# Fitting a minibinder to an iron-containing redox enzyme

How does a small protein cover a greasy patch of helix while satisfying the charged side chains around it? That is the problem posed by this site on an iron-containing redox enzyme family protein from Gammaproteobacteria. The binder has 78 residues and meets the site with two helices. Nothing here has been measured: structures and binding outcomes alike are computed.

Target sequence: MNQQDIVDRIAARCVESANTWPWLTGKMTVGMAQAWMIQHSIRNRQFSASYRPAWMSRCPDQAVVRKTIGQMLEELVYDENLKAPHTKILFEMARTLGLTDKQLHDAVPNAKTDIWHQVTENLCRNRHWIIGWLSTSLEEFVLTAIDRETNISADKWQKDLGLTDEQLFFFRYHEKADMEHAGKVVWAPIKRHVTTPELAADVLAGLDTALEASRIFYEGVMDLAAELDAQGVKLPTAA

Starting binder: DGSDDEETEEERKFRELIIKQLKDLQAKIDDIDEKLKKAKDGGDDSKETYYKKDQPDALDQVAAKMREVIDFRMAKSR

Folding the sequences together gives this model.
């Protein structure tokens, strides 16, 4: 089994997993958008403070470590191109969806987000570091594997909710950043490190676990979305 | 269409300090990696052992800095 075959198998599973993103198999609602923003803001705080450091401390590949520290800086502290942290544009998108900063700051995980958290923490602490690496950028790998010019979630949110590119800037900015890492280069750590059948099997098993945790997270998003839609949440009136 | 979420002077000073500290830690990690490579190339097992211990400690400091950022932002939100 060559390394490109392992990459192709990872990518195929990532593409297939997009079917668990509820807006790709059904209509997007305001409640779904708000629910994702609320529950994702919890994940967003954890990636750089807990999960990435956990696998990174066991990573022997300095190129991966250097890139990951850069990602952590851009996410929480400062992105030179944006002149702000990525969290700022996350909050800006949430405001366009009718959420307050306090709703994101005070967000607590629902049970399914907590299950995702515990699985992700276990993958990052107790498995091969490359499984942690995959799991902490899983949605980036899914979008990369789909290999579209635009973010398929952003396109669907835009179509179903009538949002502009500016209102979806968190997604649109990230699709530009993902395209700069696009295609075959993002998979280089797989090709460098997954060189035995035993590690390949472990990586694929770990990926399946991460994808299942992601599916559960999206089910939790749908649980909250049902509550919000029942409350009649609406987009803010156009300015 | 501006945001009321302007960065305060305190927030800017914190950001600049964190950026400097993370860049210093990255430089330290790069230096440890270079020394480890030289120790391996020269067959110096005792130096290789020392440098292997230093790398996780530097990465733990990166993790601590990220937790400082989270704590600072959470304190501001309350």
């Amino acid at each position: 089994m060559n390394q490109q075959d392992i990459v192709d198998r990872i990518a195929a599973r990532c593409v297939e997993s997009a079917n668990t993103w509820p807006w790709l198999t059904g209509k997007m609602t305001v409640g779904m958008a708000q629910a994702w923003m609320i529950q994702h803001s919890i994940r967003n705080r954890q990636f750089s403070a807990s999960y990435r450091p956990a696998w990174m401390s066991r990573c022997p590949d300095q190129a991966v470590v250097r890139k990951t520290i850069g990602q952590m800086l851009e996410e929480l502290v400062y992105d030179e191109n944006l002149k702000a942290p990525h969290t700022k544009i996350l909050f800006e998108m949430a405001r366009t969806l009718g959420l307050t900063d306090k709703q994101l700051h005070d967000a607590v995980p629902n049970a399914k987000t907590d299950i995702w958290h515990q699985v992700t923490e276990n993958l990052c602490r107790n498995r091969h570091w490359i499984i942690g690496w995959l799991s902490t950028s899983l949605e980036e790998f899914v979008l990369t594997a789909i290999d579209r010019e635009t973010n398929i979630s952003a396109d669907k949110w835009q179509k179903d909710l009538g949002l502009t590119d500016e209102q979806l800037f968190f997604f649109r900015y990230h699709e530009k950043a993902d395209m700069e890492h696009a295609g075959k280069v993002v998979w280089a750590p797989i090709k460098r490190h997954v060189t035995t059948p035993e590690l390949a099997a472990d990586v694929l098993a770990g990926l399946d676990t991460a994808l299942e945790a992601s599916r559960i997270f999206y089910e939790g998003v749908m649980d909250l979305a049902a509550e919000l839609d029942a409350q009649g949440v609406k987009l803010p009136t156009a300015a | 269409d501006g945001s009321d979420d302007e960065e305060t002077e305190e927030e800017r000073k914190f950001r600049e300090l964190i950026i400097k500290q993370l860049k210093d830690l990255q430089a330290k990690i790069d230096d440890i990696d270079e020394k480890l490579k030289k120790a391996k190339d020269g067959g110096d097992d005792s130096k290789e052992t020392y440098y292997k211990k230093d790398q996780p400690d530097a990465l733990d400091q990166v993790a601590a800095k990220m937790r400082e950022v989270i704590d600072f932002r959470m304190a501001k939100s309350r």

Every substitution is in the binder, and each variant is built on, and compared with, the best design so far.

## Ile70Leu

Problem: If we introduce Ile70Leu, should we expect the binder to improve?

Solution: Yes, a large improvement is expected. On helix 2, isoleucine touches target Arg45, Ala49 and Leu76. Leucine keeps the first two, and binder Met74 now reaches target Arg45 too. Moving the side chain's branch away from the backbone probably suits both the helix and the local packing. Leu70 carries forward.

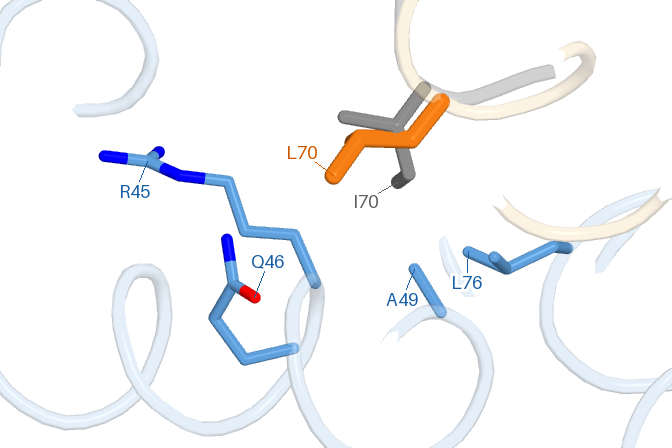
Ile70Leu, with the old side chain in gray, the new in orange, and target Arg45, Gln46, Ala49 and Leu76 in blue. Only one of the repeated predictions is pictured each time, with dashes for its possible hydrogen bonds; only those that persist from model to model count as bonds in the text.

## Arg15Glu+Arg67Gln

Problem: Does Arg15Glu+Arg67Gln make the binder stick better?

Solution: No, predicted binding worsens. Arg15, on helix 1, rests against target Tyr78, which glutamate only grazes. Position 67, on helix 2, stays peripheral, while binder Asp5 loses its salt bridge to target Arg95. Arginine may suit the aromatic ring better, though the two substitutions cannot be separated.

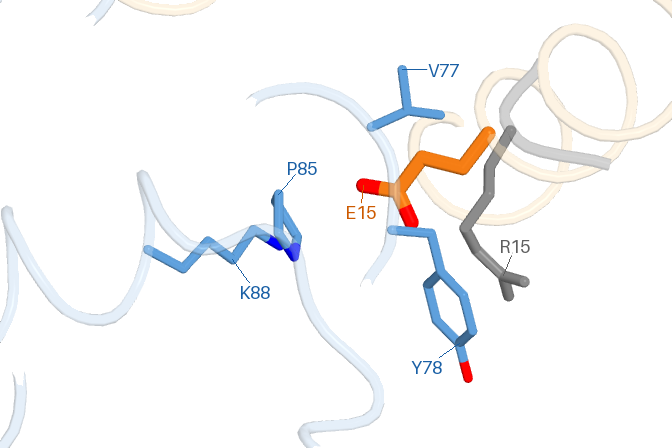
Arg15Glu beside target Val77, Tyr78, Pro85 and Lys88.

## Met74Lys

Problem: True or false: Met74Lys changes binding very little.

Solution: False; modelled binding deteriorates sharply. Methionine on helix 2 lies against target Arg45, whereas lysine finds no stable partner in this design. Giving up packing for an unpaired charge is the likely cost.

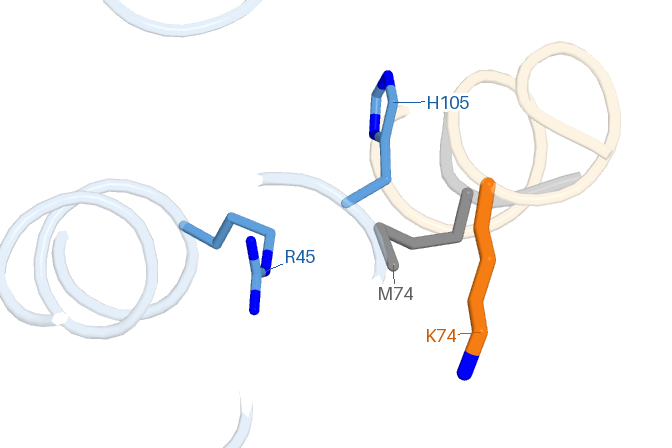
Met74Lys with target Arg45 and His105.

## Asp5Asn+Leu22Ala

Problem: Does Asp5Asn+Leu22Ala reduce affinity?

Solution: Yes, predicted affinity falls steeply. In a binder loop, Asp5 touches target Lys88 and pairs with Arg95; neutral asparagine does neither. On helix 1, Leu22 only brushes target Leu73 and Val77, while the smaller alanine meets Leu73 as the binder shifts position. Either substitution could be responsible.

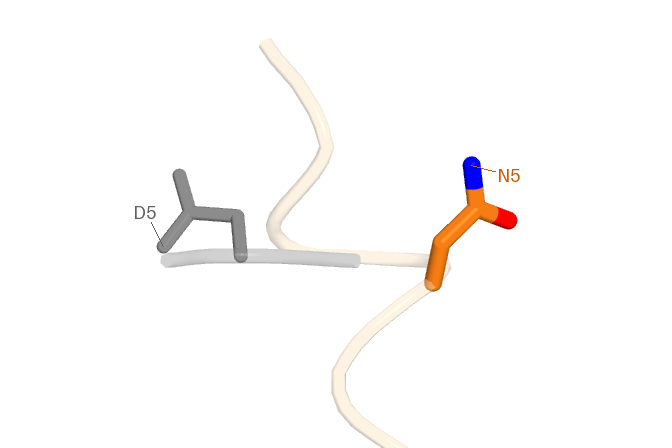
Asp5Asn, with the old binder overlaid on the new pose and no target residue near enough to draw.

## Asp30Ala+Lys47Asp

Problem: Should Asp30Ala+Lys47Asp bind worse than the best design so far?

Solution: Yes, it is predicted to bind far worse. Asp30, on helix 1, hydrogen-bonds to target Gln62 and forms a salt bridge with Arg66. Alanine can do neither. Binder position 47 has no lasting target contact in either form, so the missing carboxylate at 30 is the likelier, though unproven, cause.

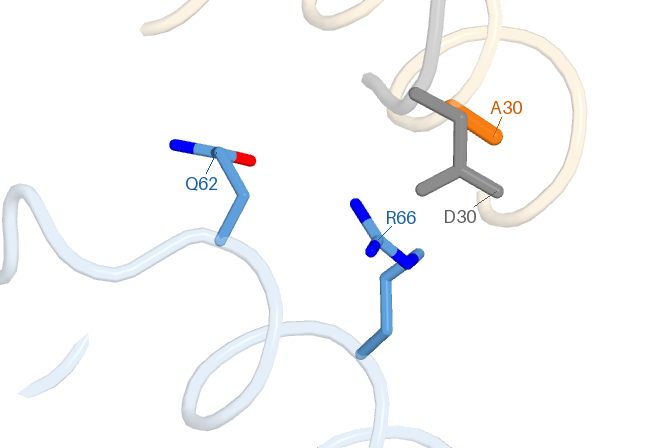
Asp30Ala opposite target Gln62 and Arg66.

## Arg73Gln

Problem: Is Arg73Gln a stronger or weaker candidate?

Solution: Neither; it looks equivalent in the model. Both side chains hydrogen-bond from helix 2 to the backbone of target Leu76, while packing moves from target Pro85 to Leu76. Donating that bond may matter more than carrying a charge. Arg73 stays.

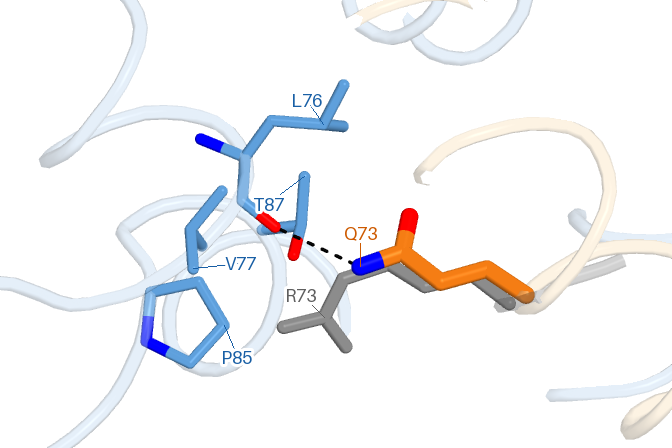
Arg73Gln among target Leu76, Val77, Pro85 and Thr87.

## Asp60His+Arg67Asn

Problem: Should we expect Asp60His+Arg67Asn to improve the binder?

Solution: No, expect a decline. On helix 2, position 60 loses a faint contact with target Ser57, while Asn67 gains a hydrogen bond to the backbone of target Ala49. Other contacts form too, but binder Val62, Val69 and Met74 lose their packing with target Ile69, Val77 and Arg45, respectively. Those losses may outweigh the gains.

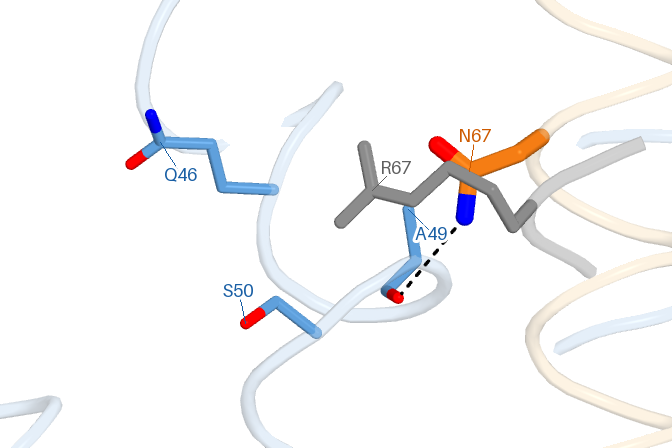
Arg67Asn near target Gln46, Ala49 and Ser50.

## Ile29Val+Arg67Trp

Problem: Does Ile29Val+Arg67Trp help the binder hold on?

Solution: No, predicted binding is much worse. Beforehand, binder Ile29 skims target Val65 and Ile69, and binder Arg67 skims target Gln46, Ala49 and Ser50. With one shortened and the other made bulky and aromatic, the binder cannot be placed reliably. Such light contacts do not explain the drop.

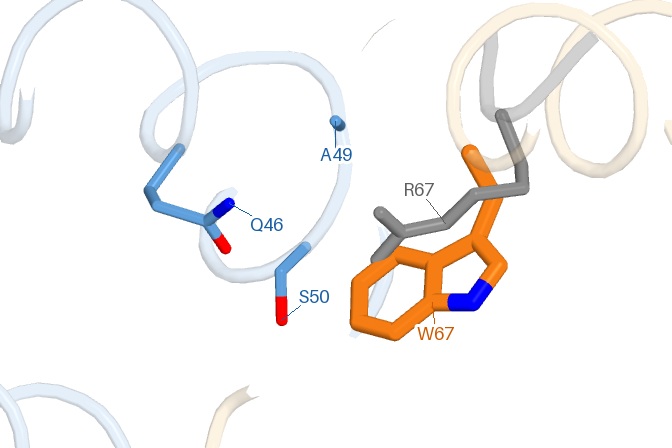
Arg67Trp with target Gln46, Ala49 and Ser50.

## Asp30Ala+Arg67Leu

Problem: True or false: Asp30Ala+Arg67Leu makes little difference.

Solution: False; computed binding deteriorates greatly. No dependable arrangement of the complex emerges, so the new contacts are unknown. Alanine cannot reproduce binder Asp30's bonds to target Gln62 and Arg66. Both Asp30Ala variants fare badly, which implicates that substitution without isolating it.

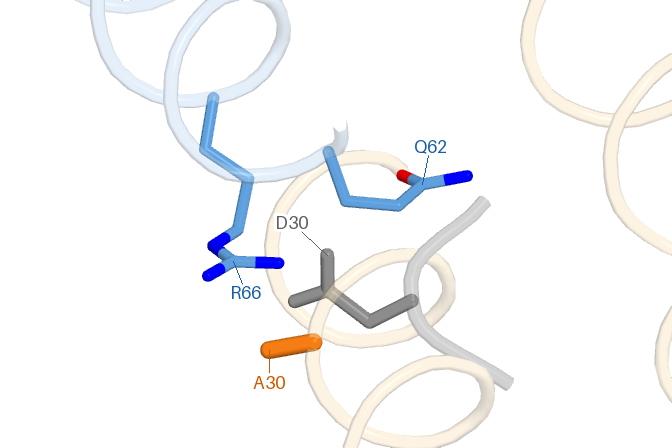
Asp30Ala with target Gln62 and Arg66.

## Gln55Met+Pro56Ile

Problem: Does Gln55Met+Pro56Ile lower affinity?

Solution: No, predicted affinity rises. Neither original residue on helix 2 engages the target consistently. Now Met55 leans on target Gln62 and Ile56 grazes target Ser57, although binder Asp30 loses its hydrogen bond to Gln62. Added packing may help, as may removing a proline from a helix. Both substitutions carry forward.

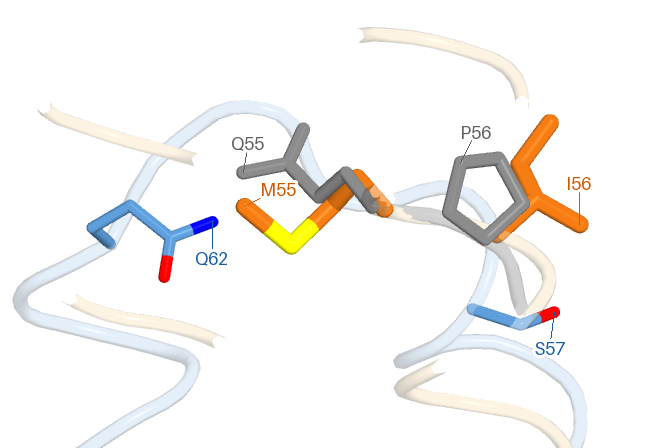
Gln55Met+Pro56Ile beside target Ser57 and Gln62.

## Met74Lys, with Met55 and Ile56 in place

Problem: Should Met74Lys bind worse than this updated design?

Solution: Yes, weaker binding is predicted. Methionine's contact with target Arg45 again disappears, and lysine finds no replacement. Binder Val62 also loses touch with target Met56 and Ile69. New packing by binder Met66 and Leu70 apparently falls short of compensating.

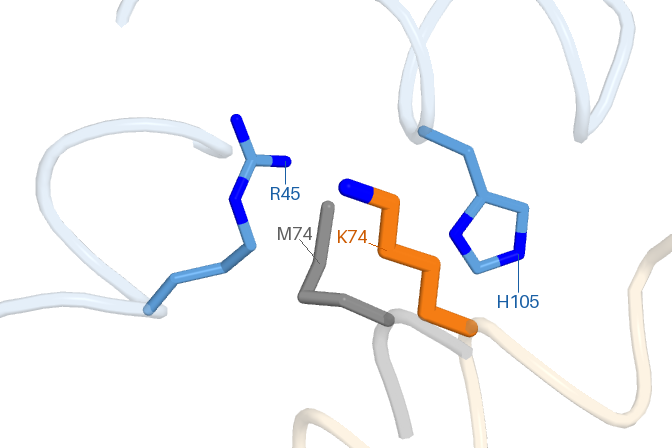
Met74Lys near target Arg45 and His105.

## Leu70Ile

Problem: Would Leu70Ile make a stronger or weaker candidate?

Solution: Weaker, by prediction. Isoleucine keeps target Arg45 but trades Ala49 for Leu76, and binder Met74 loses its hold on Arg45. This reversal supports the idea that shape matters at position 70, since the two side chains are the same size.

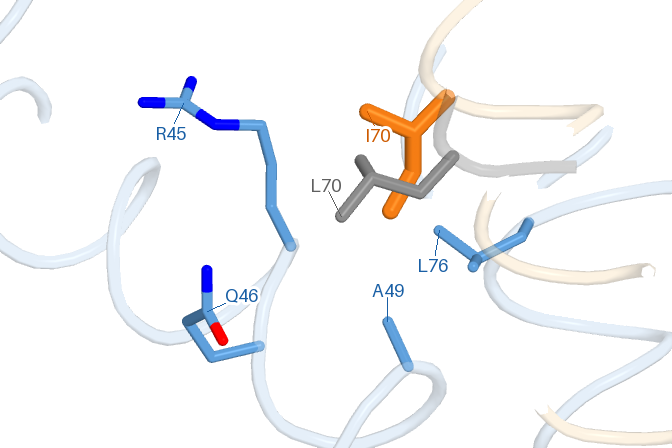
Leu70Ile among target Arg45, Gln46, Ala49 and Leu76.

## Leu59Met+Met74Lys

Problem: If we introduce Leu59Met+Met74Lys, should binding improve?

Solution: Yes, improvement is expected. On helix 2, Met59 keeps leucine's contacts with target Met56 and Ser57 and extends to Pro53. Lys74 leaves target Arg45 to lie against His105 and form a salt bridge with Asp106, though binder Asp5 loses its own bridge to target Arg95.

Met74Lys alone hurts this same design, so Leu59Met makes the difference. Flexible methionine may seat the helix so that lysine finds a partner, but its effect without Lys74 is untested. Both carry forward.

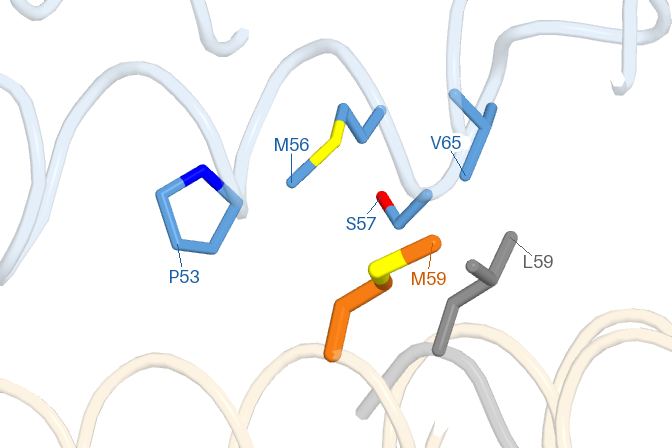
Leu59Met with target Pro53, Met56, Ser57 and Val65.

## Asp30Arg+Ala63Trp

Problem: Does Asp30Arg+Ala63Trp tighten the binder's grip?

Solution: No, modelled binding is far worse, and the binder's placement becomes uncertain. Arginine replaces the acid paired with target Arg66, probably turning attraction into repulsion. On helix 2, tryptophan may be too large for the space alanine occupies against target Pro53. Either could account for the loss.

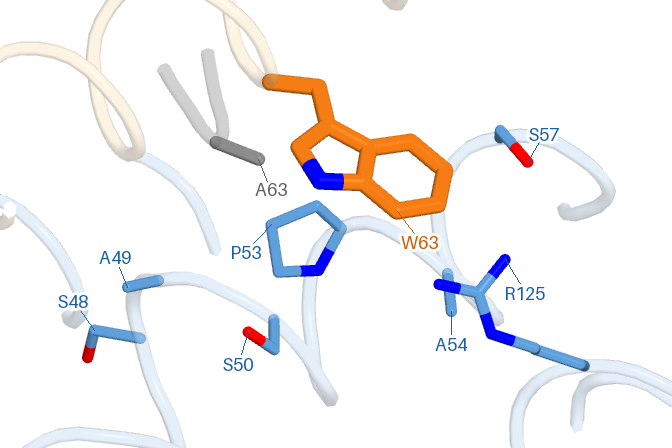
Ala63Trp with nearby target residues, including Ala49, Pro53, Ser57 and Arg125.

## Leu22Phe+Arg67Val

Problem: True or false: Leu22Phe+Arg67Val leaves binding much the same.

Solution: True, according to the prediction. Phenylalanine keeps leucine's contact with target Leu73 and adds Ile69. Valine cannot maintain the hydrogen bond that binder Arg67 now makes to the backbone of target Ala49. The effects may cancel, or both may be small. Neither substitution is kept.

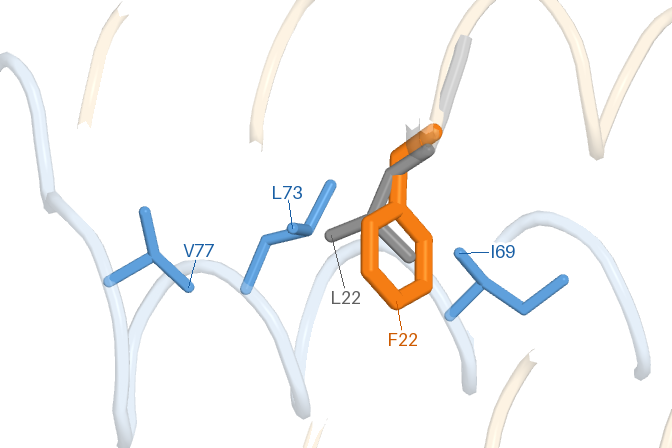
Leu22Phe beside target Ile69, Leu73 and Val77.

## Asp30Glu+Ala63Ile

Problem: Does Asp30Glu+Ala63Ile reduce affinity?

Solution: Yes, computed affinity drops sharply. Glutamate preserves the salt bridge to target Arg66, and isoleucine still touches target Pro53. Despite gains elsewhere, binder Met55, Met59 and Met66 lose target Ser57, Pro53 and Leu76, respectively. Extra bulk at 63 may prop helix 2 away, though the longer acid could also contribute.

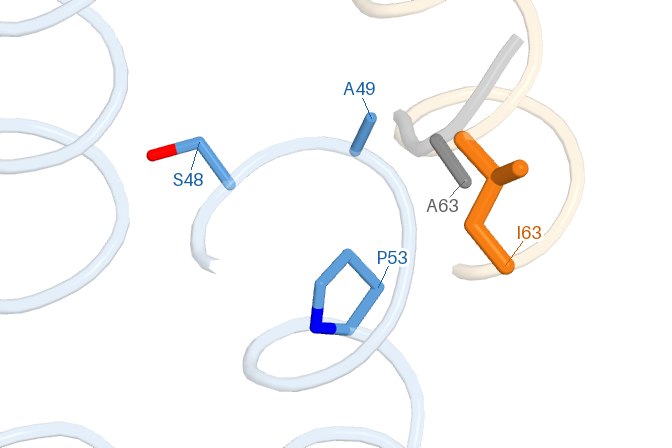
Ala63Ile opposite target Ser48, Ala49 and Pro53.

## What this target wants

The best design overall carries Gln55Met+Pro56Ile+Leu59Met+Ile70Leu+Met74Lys. It is predicted to bind far better than the start, with a confidently modelled interface.

Final binder: DGSDDEETEEERKFRELIIKQLKDLQAKIDDIDEKLKKAKDGGDDSKETYYKKDMIDAMDQVAAKMREVLDFRKAKSR

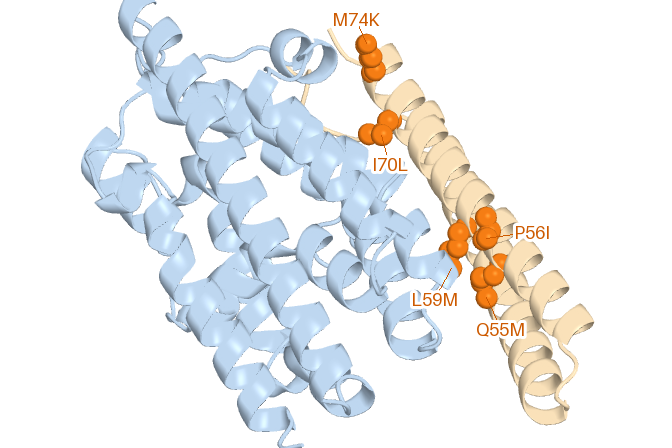
The final complex, with the target in pale blue, the binder in pale orange and the substituted side chains as orange spheres.

The predictions favor a hydrophobic face spanning both binder helices. Ile18, Ile19 and Leu22 cover target Val77 and Leu73, while binder Met66 and Val69 gather around target Leu76. On helix 2, the preferred choices are leucine over isoleucine at 70, Met55 together with Ile56, and Met59 together with Lys74. Small alanine appears to suit position 63.

Around that face, the predictions favor polar groups with partners: binder Asp30 with target Arg66, binder Lys74 with target Asp106, and a hydrogen-bond donor at 73 for the target's backbone. They discourage lysine at 74 when it stays unpaired. On the less direct evidence of paired substitutions, they also argue against removing the acid at 5 or 30, reversing the charge at 15, shrinking 22 or enlarging 63.